How does an antibody grip a patch made largely of nonpolar side chains and exposed backbone? The side chains need close-fitting cover, while the backbone needs hydrogen-bond partners to replace the water it loses. That is the problem posed by this site on ferrous iron transport protein A from a Bacillota bacterium.

Target: MPLPFAPIGKQLRIVKIRGEEKNNKHLAALGLVPGESILLMSEQNGAVVINVKESRLGLDRAVSMGIEVVVIA

Starting antibody Fv: VH: QVQLVESGGGVVQPGRSLRLSCAASGFTVSSHRMHWVRQAPGKGLEWVAVISYKQSLQYYADSVKGRFTISRDNSKNTLYLQMNSLRAEDTAVYYCARGYIDGGIRLQLFDIWGQGTMVTVSS VL: DIQMTQSPSTLSASVGDRVTITCRASQSIYTELAWYQQKPGKAPKLLIYKSSSLYSGVPLRFSGSGSGTEFTLTISSLQPDDFATYYCQQYNGIWTFGQGTKVEIK

Co-folded model of the target and the binder:
Amino acid sequence: MPLPFAPIGKQLRIVKIRGEEKNNKHLAALGLVPGESILLMSEQNGAVVINVKESRLGLDRAVSMGIEVVVIA
Amino acid sequence: QVQLVESGGGVVQPGRSLRLSCAASGFTVSSHRMHWVRQAPGKGLEWVAVISYKQSLQYYADSVKGRFTISRDNSKNTLYLQMNSLRAEDTAVYYCARGYIDGGIRLQLFDIWGQGTMVTVSS
Amino acid sequence: DIQMTQSPSTLSASVGDRVTITCRASQSIYTELAWYQQKPGKAPKLLIYKSSSLYSGVPLRFSGSGSGTEFTLTISSLQPDDFATYYCQQYNGIWTFGQGTKVEIK
């Protein structure tokens, strides 16, 4: 499911990242790649705050809607 | 009484467009995630599209991306599905479905369904 | 995509029988599974959510179990109203349904 549709406070795994290769390289530099675990902290109008590797990141709607996740716990 | 009633189905040629409507009563449509789910004759269920509660975040099955648009008119308490560039494989009964809320938690499953409207795409 | 496979595809049973339907996921979906009943010409009806939680108004003869990749729906004593097609649906990822299990009168 797209990240903004995921349950808040559940551990998630990234299964796919859609979008331009340039933007995907930037996300990869931040640790956002398929197989990575993240925690959804908040969601508002598609903008999200996540935890990844103990770092807190804000992602806008366009980016977050391109990140597909599943619940793992 | 909570109810969903679909309309706008019919027989159309490939490449044509249809707009489906889903009138909701007994609840506020913008308070729930709303979905379209379809069922080809004699086949199983296939999820088609979702629209978020309060907001206009939409997501689509790969089979309909770029051709179908889900939308909502809050003043009419009505959900829509605009279907463009229709193909024979889009032939199905189309259901609108309400996302379930269990004790304030929004779940990704469907507690209320409409009766469905039939879309037939054939030459 | 998470594929859902139901077993059996068709099941013949008599009133009073215990009926078990299995649903298998292609990967772990935790407990994020729902069961639906559908009669010909009608919309599906929700029976079970979160693998084992009974939806409001559903008869107690329906029960669900499982987690991870394997799930079951059980009807403890089949009634005439229970002859229908049953679908599982996962909601752990992008929403997918099993192909259905038709329960027919023997």

HC and LC denote the antibody's heavy and light chains, each numbered sequentially. Every structure and outcome here is computed, with no binding measured. At the start, the HC gathers around target Phe5 while the LC reaches the strand bearing target Val71. Each variant is made from, and compared with, the best design so far.

## HC position 59

What does HC Tyr59→Val do in CDR-H2?

Result: Predicted affinity is essentially unchanged, and the starting design stays. Valine touches target Pro2 and Phe5 just as tyrosine does, suggesting that the aromatic ring is dispensable. Elsewhere, the LC gains contact with target Val71 and Ile72, while HC Gln108 loses its hydrogen bond to the target Phe5 backbone.

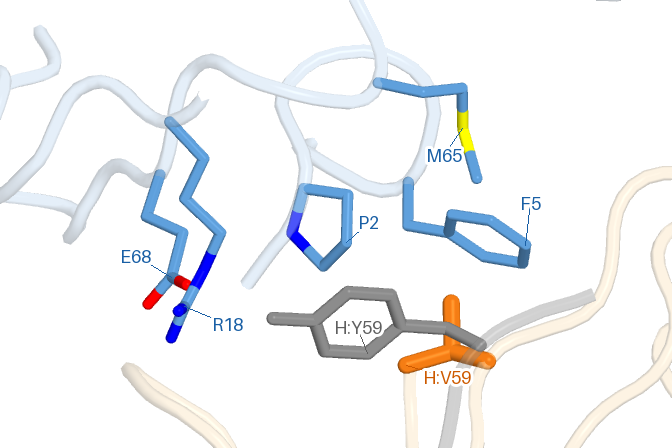
HC Tyr59→Val near target Pro2 and Phe5, with the old side chain gray, the new one orange and target residues blue. These views use one predicted model apiece and draw its polar contacts as dashes; the description keeps to bonds found in a majority of the models.

## LC position 94

How does LC Ile94→Phe fare in CDR-L3?

Result: This variant is expected to be a much weaker binder and is dropped. Isoleucine only grazes target Met1 and Glu68, and with phenylalanine the complex cannot be modelled reliably. The ring may be too bulky, but there are no new contacts to confirm that.

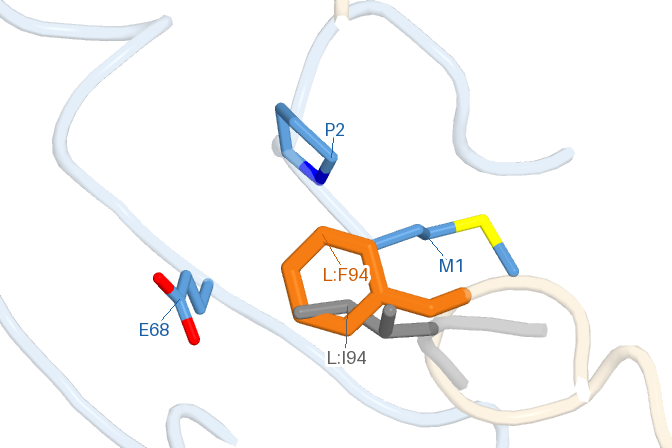
LC Ile94→Phe with target Met1, Pro2 and Glu68.

## CDR-H2 with CDR-L3

What follows from HC Ser56→Thr + HC Tyr59→Ser + LC Asn92→Leu?

Result: Predicted affinity falls sharply, and the set is discarded. No dependable binding arrangement emerges. Beforehand, HC Ser56 bonds through its backbone to target Arg61, HC Tyr59 covers target Pro2 and Phe5, and LC Asn92 hydrogen-bonds to the target Val71 backbone. Leucine's side chain cannot make that last bond, although any of the mutations could be responsible.

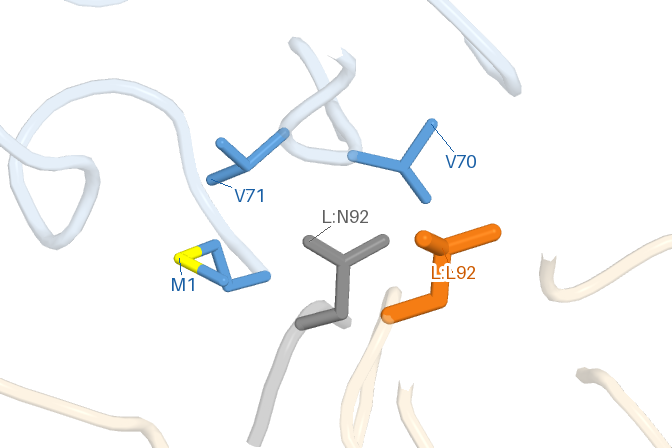
LC Asn92→Leu with target Met1, Val70 and Val71.

## LC position 92

What about LC Asn92→Ser alone?

Result: The mutation is predicted to be very helpful and gives the new best design so far. Serine gives up asparagine's packing against target Val71, but keeps a hydrogen bond to that residue's backbone and adds a backbone-to-backbone bond. A smaller polar side chain plausibly lets the loop settle against the target strand. HC Gln108 also gains contact with target Met1, and LC Tyr30 with target Ile72, although LC Asp1 now lies near the like-charged target Glu68.

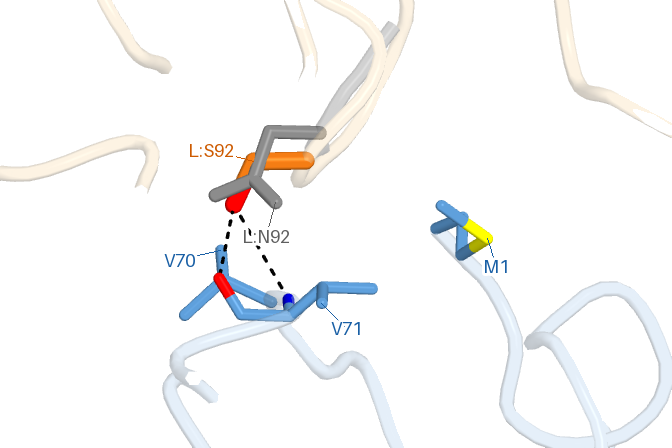
LC Asn92→Ser with target Met1, Val70 and Val71.

## HC position 108

What happens with HC Gln108→Asn in CDR-H3?

Result: Predicted affinity rises, and asparagine is carried forward. Shorter by a methylene, it loses glutamine's contact with target Met1 but retains the hydrogen bond to the target Phe5 backbone. The shorter arm may have less freedom to surrender on binding, though the contacts alone do not explain the gain.

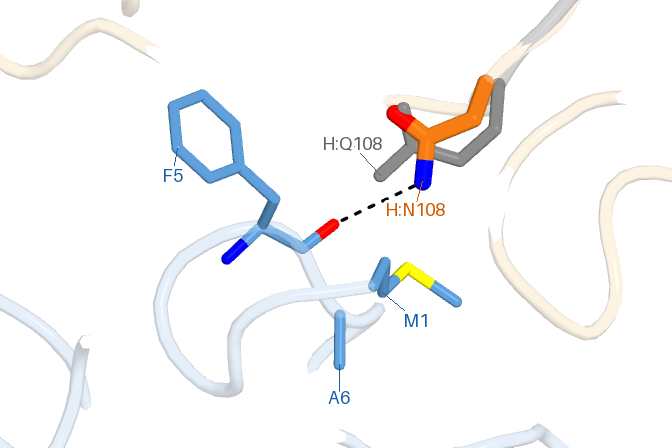
HC Gln108→Asn with target Met1, Phe5 and Ala6.

## CDR-H2, CDR-H3 and CDR-L3

Where does HC Tyr59→Trp + HC Asn108→Leu + LC Trp95→Met lead?

Result: The combination is predicted to be harmless but no improvement, so it is not kept. HC Trp59 spreads from target Pro2 onto Met1 and Phe5, the very residues that LC position 95 lets go. HC Leu108 trades the backbone hydrogen bond for contact with target Met1, and HC Ser52 and Leu57 lose some packing. Gains and losses may cancel.

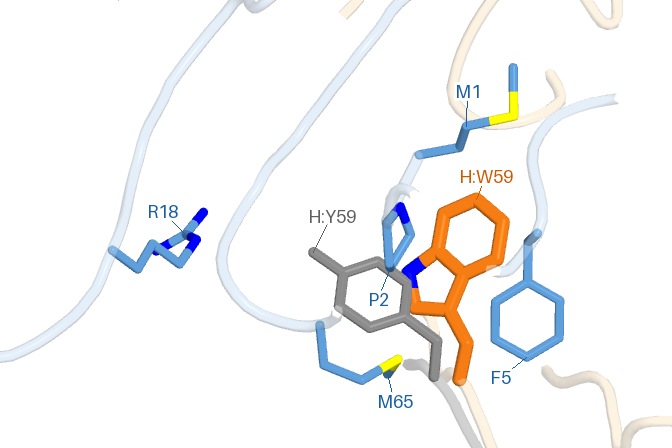
HC Tyr59→Trp with target Met1, Pro2 and Phe5.

## HC position 50

What is the effect of HC Val50→Tyr in CDR-H2?

Result: It is expected to hurt, so valine stays. Both side chains touch target Phe5, but with tyrosine present, HC Arg33 and Ser52 no longer lie against that ring. New CDR-H3 contacts with target Pro7 and Lys10 do not compensate. The likely lesson is that a large residue here disturbs the rest of the pocket.

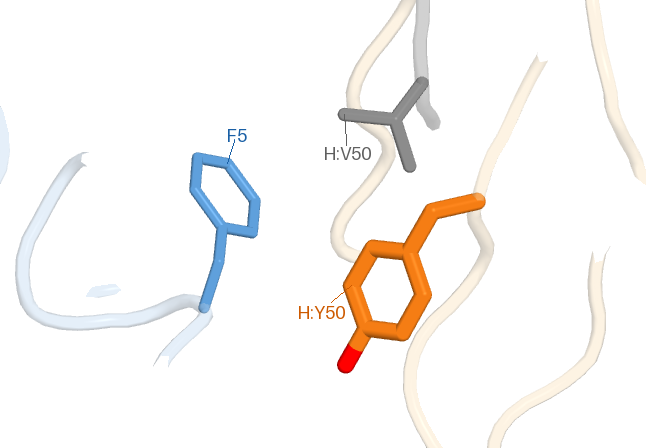
HC Val50→Tyr with target Phe5.

## LC position 30

How does CDR-L1 take LC Tyr30→Glu?

Result: The variant is expected to be a weaker binder and is set aside. Tyrosine rests against target Ile72 and Ala73, whereas glutamate reaches only Ala73. A broad ring probably suits this nonpolar strand end better than a carboxylate, which prefers water.

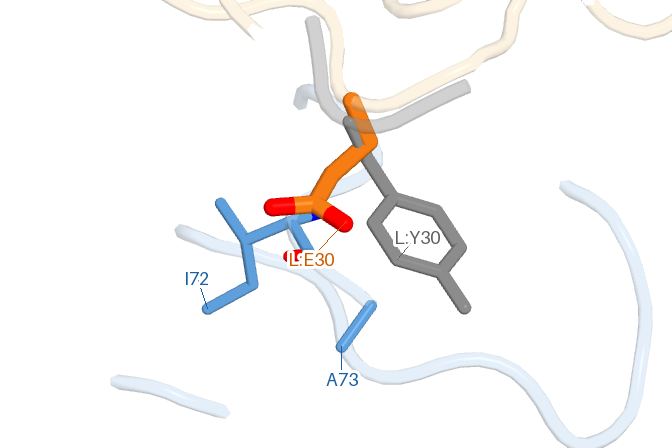
LC Tyr30→Glu with target Ile72 and Ala73.

## CDR-H1, CDR-H2 and CDR-L1

What comes of HC Arg33→Lys + HC Tyr59→Pro + LC Glu32→Lys?

Result: The set is predicted to be very harmful and is rejected. The model finds no trustworthy placement. Previously, HC Arg33 engages target Phe5 by packing and a backbone hydrogen bond, HC Tyr59 touches target Pro2, and LC Glu32 touches target Val71 and forms a salt bridge with target Lys10. Charge reversal could turn that attraction into repulsion, and proline could distort the HC backbone, but neither effect is isolated.

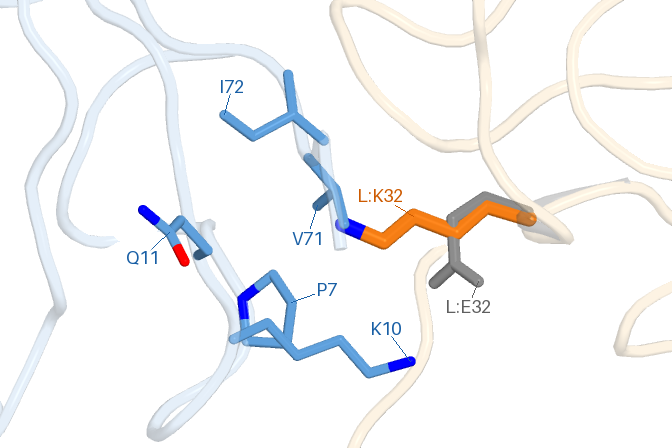
LC Glu32→Lys, laid onto the earlier design's pose, with target Lys10 and Val71.

## CDR-H2, CDR-L1 and CDR-L3

How about HC Leu57→Ser + LC Ile29→Val + LC Ser92→Asn?

Result: Predicted affinity falls a long way, and none of these is kept. HC Leu57 nestles among target Pro4, Phe5, Asn45, Gly46, Arg61 and Met65, a surface that serine merely skims. LC position 29 loses a faint touch on target Val71, and the salt bridge to target Lys10 disappears. Restoring LC Asn92 removes the backbone-to-backbone bond. Since serine there helps on its own, this reversal probably explains part of the fall.

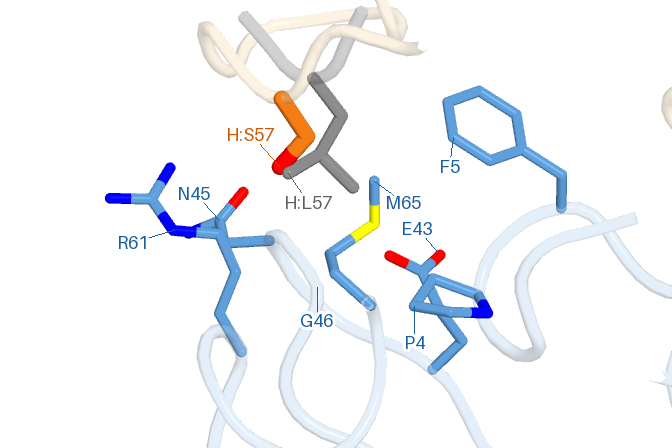
HC Leu57→Ser with target Pro4, Phe5, Asn45, Arg61 and Met65.

## CDR-H1 with CDR-L2

What does HC Val29→Phe + HC Arg33→His + LC Tyr55→His bring?

Result: This is expected to be a stronger binder and becomes the best design so far. HC His33 keeps arginine's packing against target Phe5 without the backbone hydrogen bond. The other two positions have no lasting target contact before or after.

Elsewhere, HC Ile105 and Leu107 meet target Pro7, and HC Ser56 hydrogen-bonds to target Asn45 as HC Gln55 loses its packing there. Like-charge approaches to target Arg18 and Glu68 also vanish. The loops may sit more comfortably, but credit belongs to the whole set.

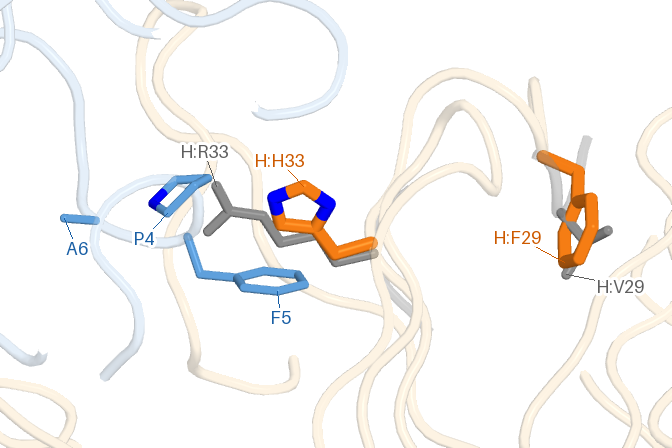
HC Arg33→His + HC Val29→Phe with target Pro4, Phe5 and Ala6.

## HC position 50 again

What does HC Val50→Ile change?

Result: Predicted affinity holds about level, and valine is retained. Isoleucine likewise touches target Phe5, though LC Trp95 loses its contact with that ring. The pocket seems to accept an extra carbon more readily than a whole tyrosine ring.

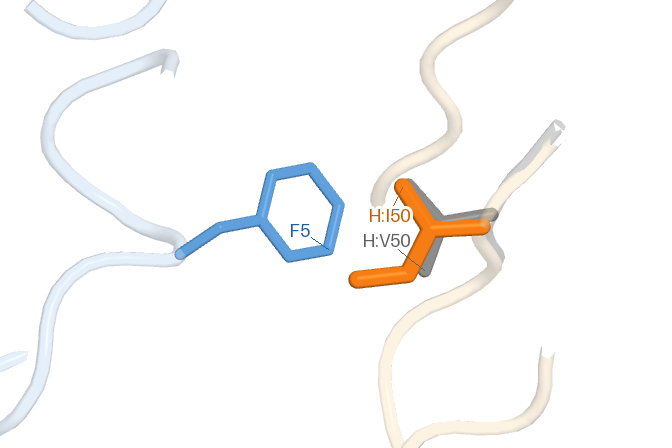
HC Val50→Ile with target Phe5.

## LC position 93

And LC Gly93→Glu in CDR-L3?

Result: It is expected to hurt badly, so glycine stays. Glycine lightly brushes target Met1, Val69 and Val70. Glutamate presses against Val70 and LC Ile94 gains target Met1, while HC Ser56 loses its bond to target Asn45. Added contact can be costly: this spot may lack room for a charged side chain, or need glycine's backbone freedom.

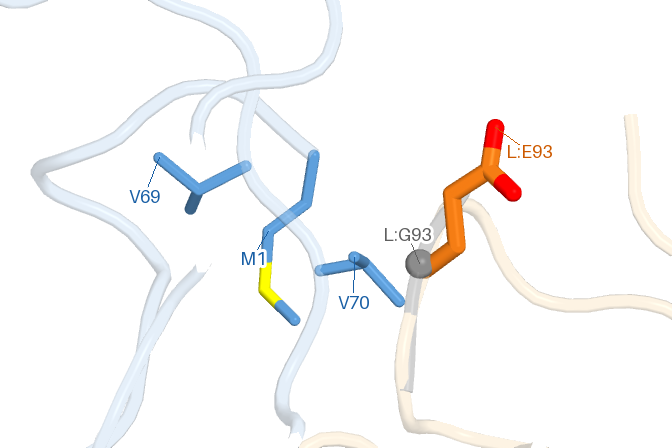
LC Gly93→Glu with target Met1, Val69 and Val70.

## CDR-H2 with CDR-H3

How does HC Ser56→Leu + HC Gln58→Ile + HC Asn108→Arg compare?

Result: Predicted affinity falls, and the set is left behind. HC Leu56 touches target Asn45 and Arg61 without serine's hydrogen bonds to them. HC Arg108 contacts target Met1 and Pro7 but gives up the bond to the target Phe5 backbone. HC position 58 remains marginal, and HC Leu57 and Ile105 lose some packing. Exchanging hydrogen bonds for bulk may be the cost, though no mutation can be singled out.

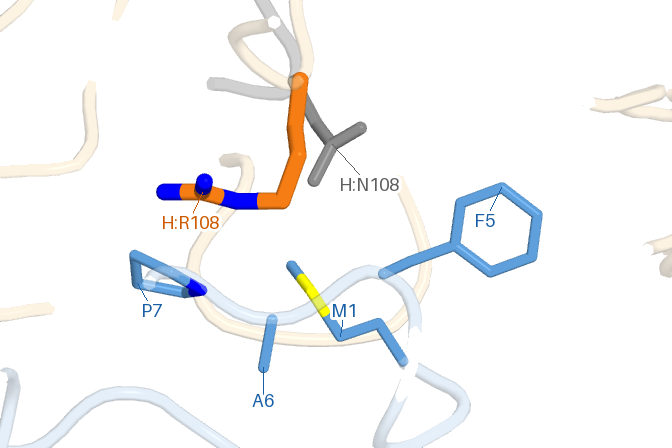
HC Asn108→Arg with target Met1, Phe5, Ala6 and Pro7.

## CDR-H2 with CDR-L1

What happens under HC Ser52→Val + HC Tyr53→Ile + LC Glu32→Leu?

Result: Together they are predicted to be harmful and are not adopted. HC Val52 still meets target Phe5, and LC Leu32 still meets target Val71, while HC position 53 loses a glancing touch on target Glu43. HC His33, Leu57 and Ile105 shed contacts as others form around target Met1 and Phe5. This reshuffling offers no clear explanation.

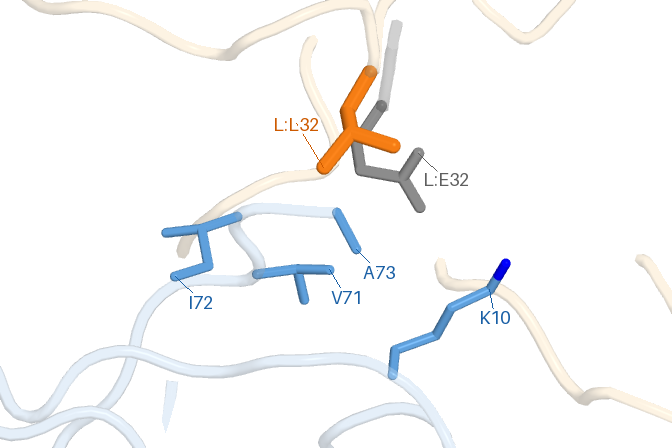
LC Glu32→Leu with target Lys10, Val71, Ile72 and Ala73.

## HC position 57

What does HC Leu57→Thr do in CDR-H2?

Result: The mutation is predicted to be harmless, with no gain, and leucine stays. Threonine keeps target Phe5, Arg61 and Met65 but releases Pro4, Asn45 and Gly46, and HC Ser56 loses its bond to target Asn45. The retained contacts may be the important ones, with threonine's methyl group supplying cover that serine lacks.

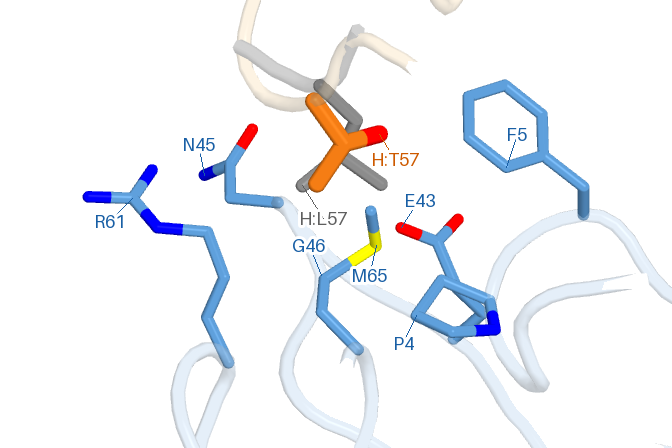
HC Leu57→Thr with target Pro4, Phe5, Asn45, Arg61 and Met65.

## What the target wants

The best design overall carries HC Val29→Phe + HC Arg33→His + HC Gln108→Asn + LC Tyr55→His + LC Asn92→Ser. It is expected to be a much stronger binder than the start, and its interface is modelled with confidence.

Final design: VH: QVQLVESGGGVVQPGRSLRLSCAASGFTFSSHHMHWVRQAPGKGLEWVAVISYKQSLQYYADSVKGRFTISRDNSKNTLYLQMNSLRAEDTAVYYCARGYIDGGIRLNLFDIWGQGTMVTVSS VL: DIQMTQSPSTLSASVGDRVTITCRASQSIYTELAWYQQKPGKAPKLLIYKSSSLHSGVPLRFSGSGSGTEFTLTISSLQPDDFATYYCQQYSGIWTFGQGTKVEIK

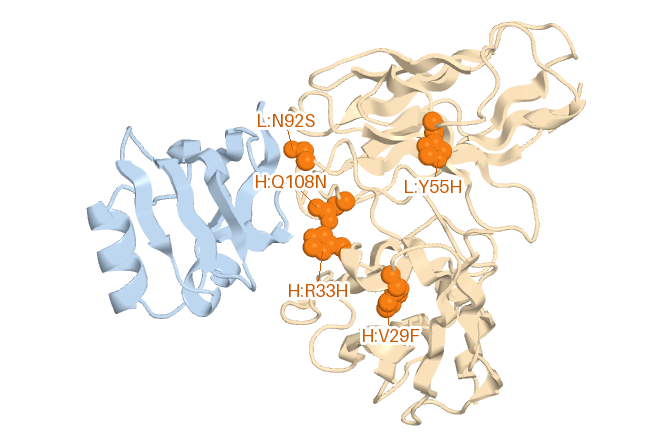
The final complex, with the target pale blue, the binder pale orange and side chains that differ from the start as orange spheres.

The predictions favor a snug pocket around target Phe5, lined by HC His33, Val50, Ser52 and Leu57 and LC Trp95. HC position 50 suits a modest aliphatic side chain, position 57 accepts leucine or threonine, and position 59 is forgiving enough to take valine. HC Ile105 and Leu107 provide nonpolar cover for target Pro7, as LC Tyr30 does for target Ile72 and Ala73.

They also favor short polar residues where hydrogen bonds form: above all LC Ser92 at the target Val71 backbone, then HC Asn108 at the target Phe5 backbone. HC Ser56 beside target Asn45 and Arg61 fits this pattern, on less direct evidence.

They argue against aromatic bulk at HC position 50 or LC position 94, and against glutamate at LC position 30 or 93. On this target, the predictions reward close fit and well-placed backbone bonds over simply adding contact.